Designing an antibody Fv against a ThiS family protein

The target was a ThiS family protein from unclassified Chloroflexota: MNVLVEFAGISRVLTGVRDLPFSLEPGTSYRDLIRQLGTRFPALVGQVITPDGDALIPENKIALNGRRMIQESEMDTFPCEGDRLVLMSILAGG

The starting Fv had a heavy chain (HC) and a light chain (LC), each numbered sequentially: VH: QVQLVESGGGVVQPGGSLRLSCAASGFTFSKATMHWVRQVPGKGLEWVAIIFDIGSLPYYADSVQGRFTISRDNSKKTLFLRMNSLRAEDTAVYYCAKDDEDTGTIAYWGQGTLVTVSS VL: DIQMTQSPSTLSASVGDRVTITCRASQGVRNELAWYQQKPGKAPKLLIYKASSLQSGVPSRFSGSGSGTEFTLTITSLQPEDFATYYCQQDYTYTTFGQGTKVEIK

Backbone model:
């Protein structure tokens, strides 16, 4: 399953990239994706991703397809083929 | 009771600029996803822009990308649309709109403000 | 960008008629499809969300169906207040409206 992960705000600074394609195993949840992002980009951990690596720090969100935010209650649900996911974080300095 | 009241419309020359405002009440503004949607008089609806509760990456329709800026001031419960390099085809009624948080669908609309771009 | 095409563009009908409006998406939008009613001089009003869910306060004569790329709005017994323009709208990827269908008195 292929998704595109985009980085906004401080996430873009911390990762150094605008976006990155991910090939995910079927049944990969948003929580599993957060773990993979923290592994791939350790600079996100403690800044955007919690120190445990399995959640977002409360002000940060995943936006789906430029349309809606993934709620905390949805983190154990799954993205779909072709989804565009944006790791939105607070923009430092505005 | 959700209320959205647009203001700032008017007549402007091509190439000019205008800032629209939308005063919001009856909901927690800081948590809302907000939109601008426009309609040329007698024509269909065109989505213009979205801003999330986190305003770090708003999105725009291709027709306005690079010319319009959506922004919000949560302390004043106000949504803005700054329109630069205005063109005749930007003439429309501009609606402020709000998602229903439960359904994720645009459910609440203001009454609109008219922007006329003409010499 | 996902384009939405409505059929017909204009429809003439009488009170009591069954009216059907279709909406086609240029690519799959799952059930992320809404229907709006708009009367002259007024803002749009949400009727149907998630393809088939009736918005609170909307009469049960309105119904929606479809998924993926093809969707239908049905009014089972047209009333005088139903003469209006109807728009479909996808919000799977960004937001795109159909061009509208005007329902007029025959």
């Amino acid at each position: 399953m292929n998704v595109l992960v985009e980085f906004a705000g401080i996430s873009r600074v911390l990762t150094g990239v605008r976006d990155l394609p991910f090939s995910l195993e079927p049944g990969t949840s948003y929580r599993d994706l957060i773990r993979q992002l923290g592994t791939r980009f350790p600079a996100l951990v403690g800044q955007v991703i919690t120190p445990d690596g399995d959640a977002l720090i409360p002000e940060n969100k995943i936006a789906l397809n430029g349309r809606r935010m993934i709620q905390e209650s949805e983190m154990d649900t799954f993205p779909c083929e072709g989804d565009r996911l944006v790791l939105m974080s607070i923009l430092a300095g505005g | 009771q959700v209320q959205l009241v647009e203001s700032g419309g008017g007549v402007v020359q091509p190439g000019g600029s205008l800032r629209l405002s939308c005063a919001a009440s009856g909901f927690t503004f800081s948590k809302a996803t907000m939109h601008w949607v426009r309609q040329v008089p007698g024509k269909g609806l065109e989505w213009v822009a979205i801003i999330f509760d986190i305003g770090s990456l708003p999105y725009y329709a291709d027709s306005v990308q690079g010319r319009f800026t959506i922004s919000r001031d949560n302390s004043k419960k106000t949504l803005f649309l700054r329109m630069n390099s205005l063109r005749a085809e930007d003439t429309a009624v501009y609606y402020c709109a709000k998602d229903d948080e439960d359904t994720g669908t645009i459910a609440y609309w203001g009454q609109g403000t008219l922007v006329t771009v003409s010499s | 960008d996902i384009q939405m095409t409505q059929s017909p563009s204009t429809l003439s009908a009488s009170v009591g008629d069954r009216v059907t409006i279709t909406c086609r998406a240029s690519q799959g939008v799952r059930n992320e499809l809404a229907w709006y009613q708009q009367k002259p001089g007024k803002a749009p009003k949400l009727l149907i969300y998630k393809a088939s869910s009736l918005q609170s306060g909307v009469p049960s004569r309105f119904s929606g169906s479809g998924s993926g790329t093809e969707f239908t709005l049905t009014i089972t017994s047209l009333q005088p207040e139903d003469f209006a323009t109807y728009y479909c709208q996808q919000d799977y990827t960004y937001t795109t409206f159909g061009q509208g269908t005007k329902v007029e008195i025959k």

Every structure and every effect on binding described here was predicted by computer rather than measured.

Round 1. LC D91E+T93K was predicted to be beneficial. In CDR-L3, the longer LC Glu91 preserved the aspartate's packing and salt bridge with target Arg67, while LC Lys93 lay against target Asn65, which threonine had only grazed. Extra reach may have helped at either site, and both changes were kept.

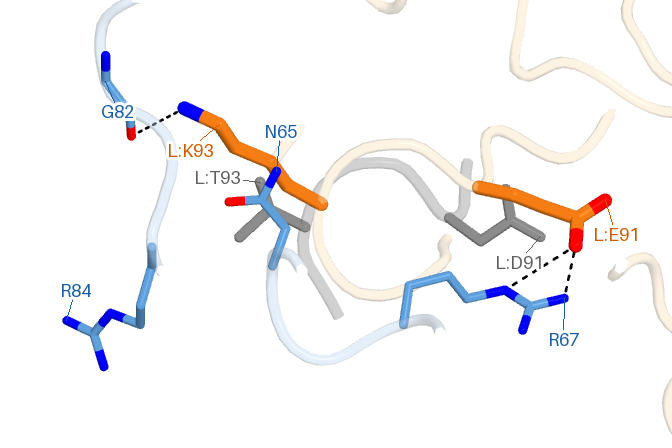
LC D91E+T93K near target Asn65 and Arg67, with old side chains gray, new ones orange and target residues blue. Here and below, any dashes link polar atoms that lie close in one sampled model; the text follows the consensus of the predictions, so the two can differ.

Round 2. HC S56N+L57F with LC Y92R gave a better predicted binder. In CDR-H2, HC Asn56 reached target Leu91, where serine had made little contact, and HC Phe57 kept target Ala8 while trading Val86 for Gly9 and Met88. LC Arg92 retained a backbone hydrogen bond to target Asn65 and turned a hydrogen bond with target Asp83 into a salt bridge. Broader nonpolar contact and charge pairing were both plausible contributors, and all three changes went forward.

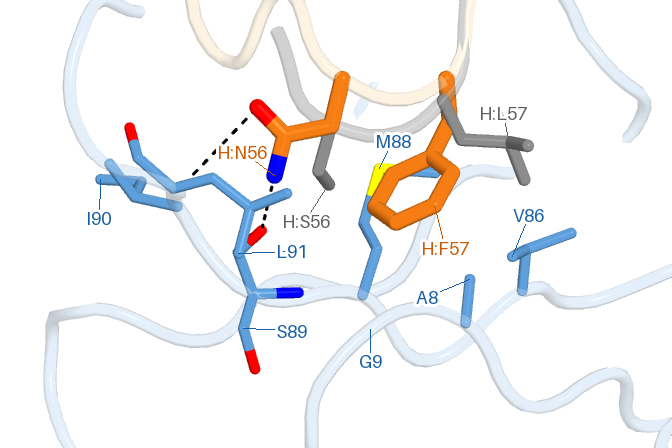
HC S56N+L57F beside target Ala8, Gly9, Met88 and Leu91.

Round 3. LC R30I+Y94K was predicted to be harmful. In CDR-L1, LC Arg30 had rested against target Cys80, which the shorter isoleucine scarcely reached. LC Lys94 kept the main-chain hydrogen bond with target Asn65 but lost the tyrosine's contact with target Gly66. Thinner packing probably explained the setback, and the pair was set aside.

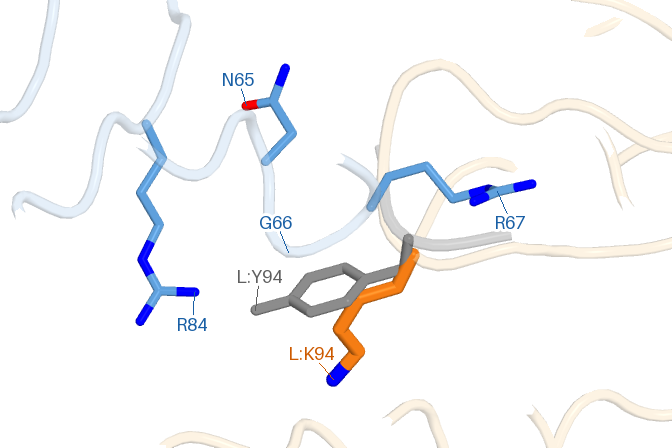
LC Y94K near target Asn65 and Gly66.

Round 4. HC D99W with LC R30S+E91K+Y94R made a far poorer predicted binder, with no reliable placement on the target. HC Asp99, in CDR-H3, and LC Glu91 had both formed salt bridges with target Arg67. Replacing them with a bulky ring and a positive charge likely left that arginine without partners, although the other changes also put contacts with target Cys80 and Gly66 at risk. None was kept.

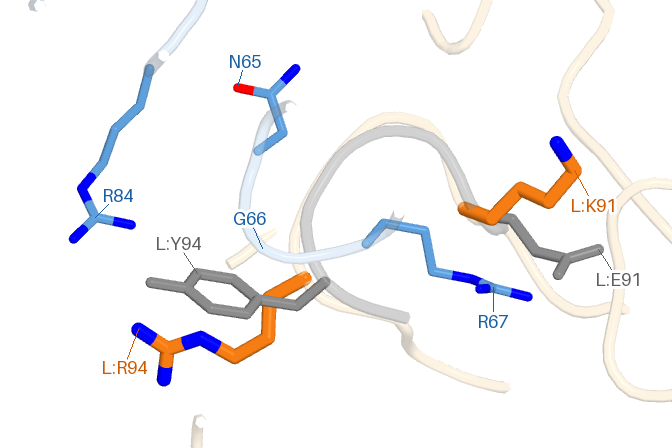
LC E91K+Y94R laid onto the earlier design's pose, near target Asn65, Gly66 and Arg67.

Round 5. HC D53E with LC R30I+Y94K+T95V was predicted to be helpful, and became the best design so far. The two changes repeated from round 3 lost the same packing as before. HC Glu53 gave up a salt bridge with target Lys61, LC Val95 only brushed target Arg67, as threonine had, and HC Phe57 slipped off target Gly9. Comparison with round 3 pointed to HC D53E, LC T95V or both as the source of the gain, but the contacts did not explain it.

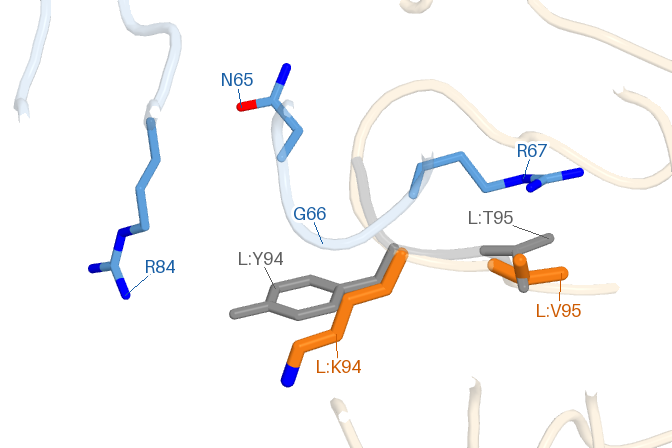
LC Y94K+T95V beside target Asn65, Gly66 and Arg67.

Round 6. The prediction for HC I54V+D99N with LC R92E was strongly deleterious, and no trustworthy complex emerged. Neutral asparagine could not replace the salt bridge from HC Asp99 to target Arg67, and LC Glu92 would have faced a like charge in target Asp83. HC Val54 also shortened a side chain that had touched target Lys61. Lost charge pairing seemed the likeliest cause, and the set was dropped.

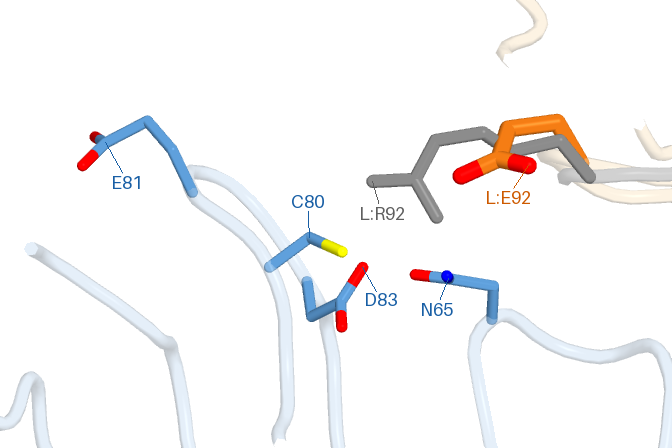
LC R92E laid onto the earlier design's pose, near target Asn65, Glu81 and Asp83.

Round 7. HC F57G+D99E+G104V was predicted to be very harmful, leaving the binding mode uncertain. Glycine removed the ring that had covered target Ala8 and Met88. HC Glu99 kept its charge but altered its reach toward target Arg67, while valine added bulk where the HC Gly104 backbone had hydrogen-bonded to that arginine. Any of these could have been responsible, and all were discarded.

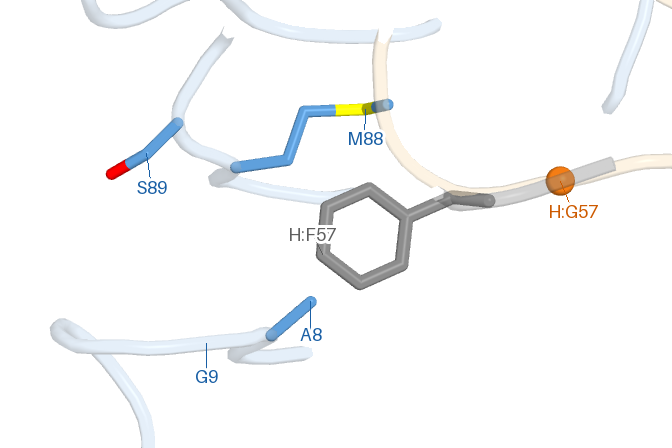
HC F57G near target Ala8 and Met88.

Round 8. HC N56L+F57Y+I106T was predicted to be neutral. HC Leu56 settled against target Ala8 and Met88, replacing an asparagine that by now only skimmed the surface. HC Tyr57 left target Ala8 but gained Val86 and a hydrogen bond to Glu6, and HC Phe52 picked up target Gly66. HC Thr106, like isoleucine, hardly met target Arg67. The added contacts brought no clear advantage, so the round 5 design stayed.

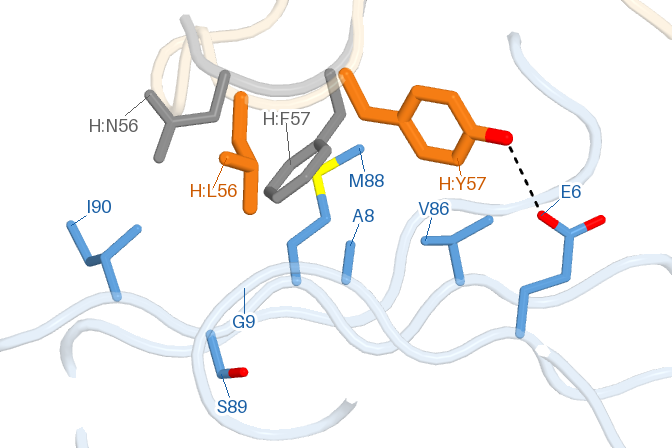
HC N56L+F57Y beside target Glu6, Ala8, Val86 and Met88.

Round 9. HC I50H+F52L+I54R+F57M produced a much poorer predicted binder. HC Leu52 lost the phenylalanine's contacts with target Ala63 and Met88, although HC Met57 touched both after leaving target Ala8. HC His50 added a hydrogen bond to the target Gly66 backbone, and HC Arg54 met target Ile90 instead of Lys61. The antibody shifted, gaining a salt bridge from HC Glu53 to target Lys61 but pulling LC Lys93 and LC Lys94 off target Asn65. The new bonds apparently could not offset that rearrangement, and the set was rejected.

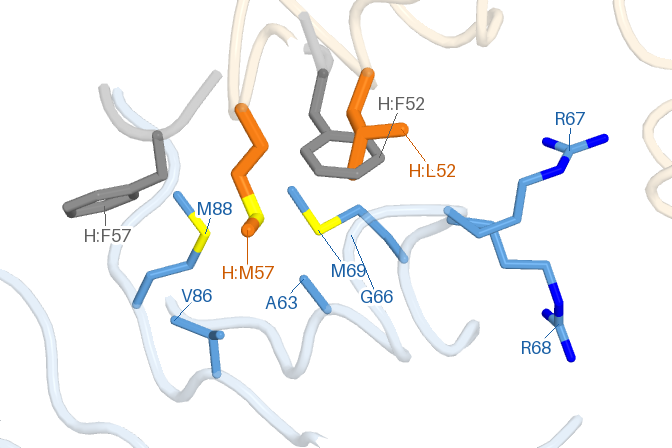
HC F52L+F57M near target Ala63, Arg67, Met69 and Met88.

Round 10. HC N56D+I106L with LC I30V+R92I was predicted to be highly deleterious and yielded no dependable pose. Three of the replaced residues had made only glancing contact, whereas LC Arg92 had paired with target Asp83. Losing that salt bridge was the natural suspect, though it was not tested alone. The best design so far was unchanged.

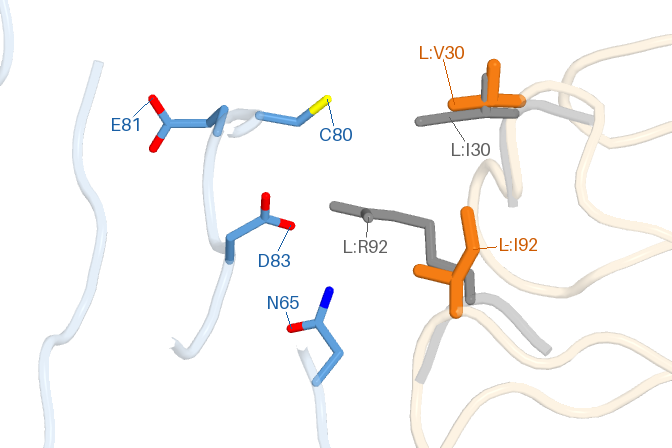
LC I30V+R92I laid onto the earlier design's pose, near target Cys80 and Asp83.

Round 11. HC N56Y+F57Y was predicted to be beneficial. Unlike the loosely placed asparagine, HC Tyr56 spread over target Ala8, Met88, Ser89 and Leu91 and hydrogen-bonded to the Ser89 backbone. HC Tyr57 kept target Ala8 and Met88, adding Val86 and a hydrogen bond to Glu6, and HC Phe52 again reached target Gly66. Tyrosine can cover nonpolar surface while bonding to polar groups at its rim. Because HC F57Y had also appeared in round 8, HC Tyr56, alone or with its neighbor, probably made the difference. Both were carried forward.

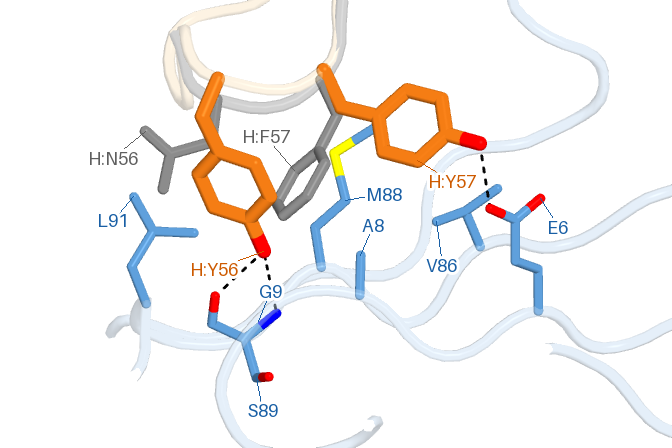
HC N56Y+F57Y beside target Glu6, Ala8, Met88, Ser89 and Leu91.

Round 12. With HC Y59P+G104S, the antibody became a poorer predicted binder. HC Pro59 still touched target Gly66, and HC Ser104 kept the backbone bond to target Arg67. However, HC Tyr57 lost target Glu6, and HC Tyr56 moved from target Leu91 to Ile90. Proline's constrained backbone may have repositioned the nearby tyrosines. Neither change was retained.

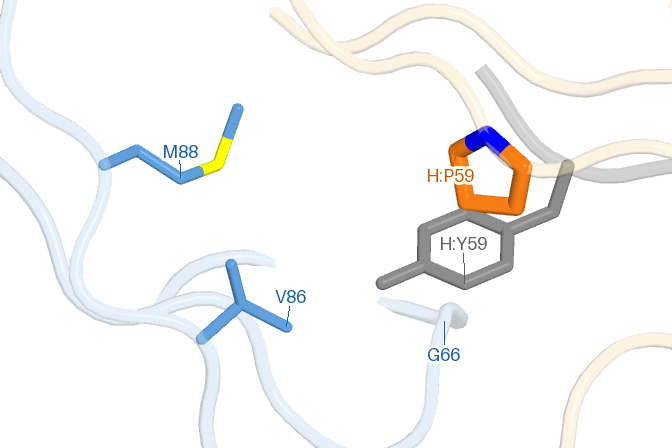
HC Y59P near target Gly66, Val86 and Met88.

Round 13. HC Y56M with LC V95Q was predicted to be very harmful. HC Met56 lay against target Ile90 and Ala92, abandoning the tyrosine's contacts and hydrogen bond. HC Tyr57 lost target Glu6 and Val86, bonding instead to the target Gly9 backbone. LC Gln95 pressed closer to target Arg67 than valine had. Disrupting the tyrosine pair was a likely cause, though the glutamine may have contributed, and both changes were dropped.

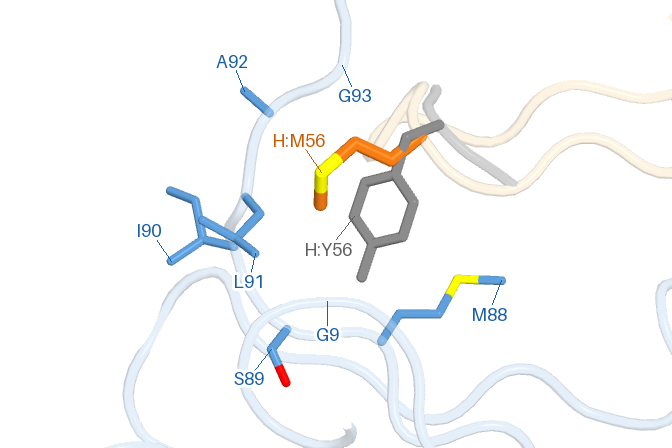
HC Y56M beside target Ser89, Ile90, Leu91 and Ala92.

Round 14. HC I50R+F52Y+Y57W+G104F gave a far poorer predicted binder that could not be placed with confidence. Arginine introduced a like charge where HC Ile50 had leaned on target Arg67. The other changes enlarged residues already touching the target, and tryptophan removed the hydroxyl available to target Glu6. Repulsion and crowding were both plausible, and nothing was kept.

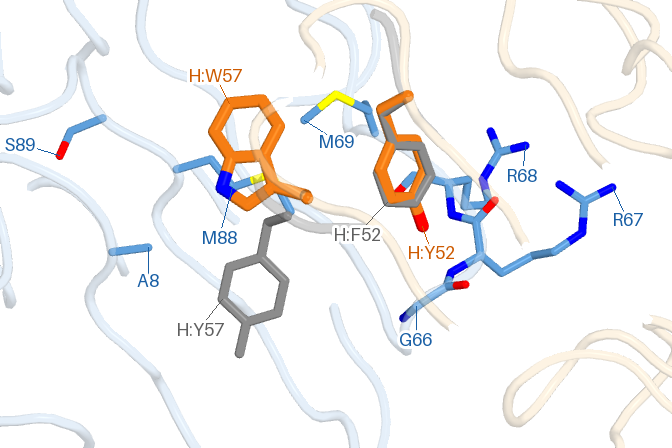
HC F52Y+Y57W laid onto the earlier design's pose, near target Ala8, Arg67, Met69 and Met88.

Round 15. HC F52Q+Y56H+T105W with LC K94Q was predicted to be strongly deleterious, with no convincing bound arrangement. HC Phe52 had spanned target Gly66 to Met69 as well as Met88, and HC Tyr56 had covered the patch around target Ser89, so more polar replacements probably sacrificed packing. The effects of enlarging HC Thr105 near target Arg67 and replacing LC Lys94 near target Asn65 could not be separated. The set was discarded.

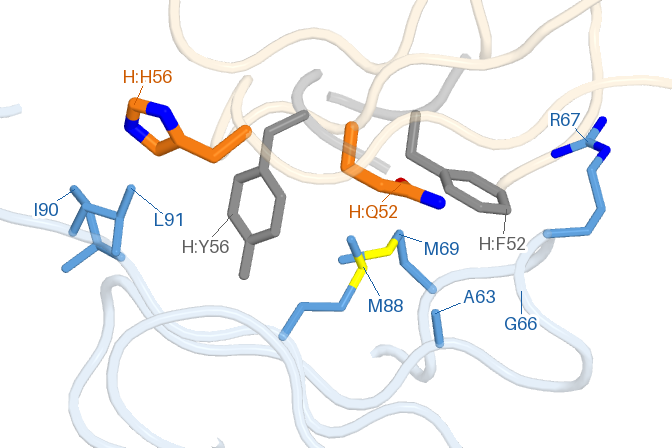
HC F52Q+Y56H near target Gly66, Arg67, Met69, Met88 and Leu91.

The best design overall came from round 11 and was a far better predicted binder than the start, with a confidently modelled interface. It carried HC D53E+S56Y+L57Y and LC R30I+D91E+Y92R+T93K+Y94K+T95V: VH: QVQLVESGGGVVQPGGSLRLSCAASGFTFSKATMHWVRQVPGKGLEWVAIIFEIGYYPYYADSVQGRFTISRDNSKKTLFLRMNSLRAEDTAVYYCAKDDEDTGTIAYWGQGTLVTVSS VL: DIQMTQSPSTLSASVGDRVTITCRASQGVINELAWYQQKPGKAPKLLIYKASSLQSGVPSRFSGSGSGTEFTLTITSLQPEDFATYYCQQERKKVTFGQGTKVEIK

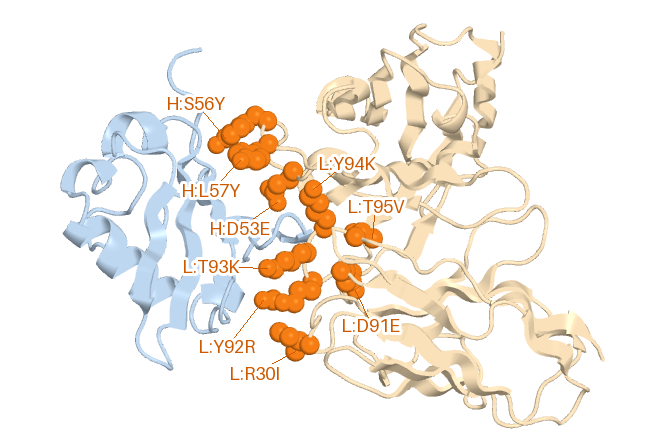
The final complex, with the target pale blue, the binder pale orange and side chains that differ from the start as orange spheres.

The predictions favored a binder that surrounded target Arg67, with acids at HC 99 and LC 91, hydrophobic packing from HC Ile50 and HC Phe52, and a backbone hydrogen bond from HC Gly104. They favored tyrosines at HC 56 and HC 57 to cover target Ala8 and Met88 while bonding to target Ser89 and Glu6. They also preferred LC Arg92 opposite target Asp83, with LC Lys93 and the LC 94 backbone holding target Asn65. Since changes always came in groups, these preferences remained inferences. The combinations to avoid were those that removed the charge pairs, put positive charge or much bulk beside target Arg67, or stripped the aromatic rings from CDR-H2.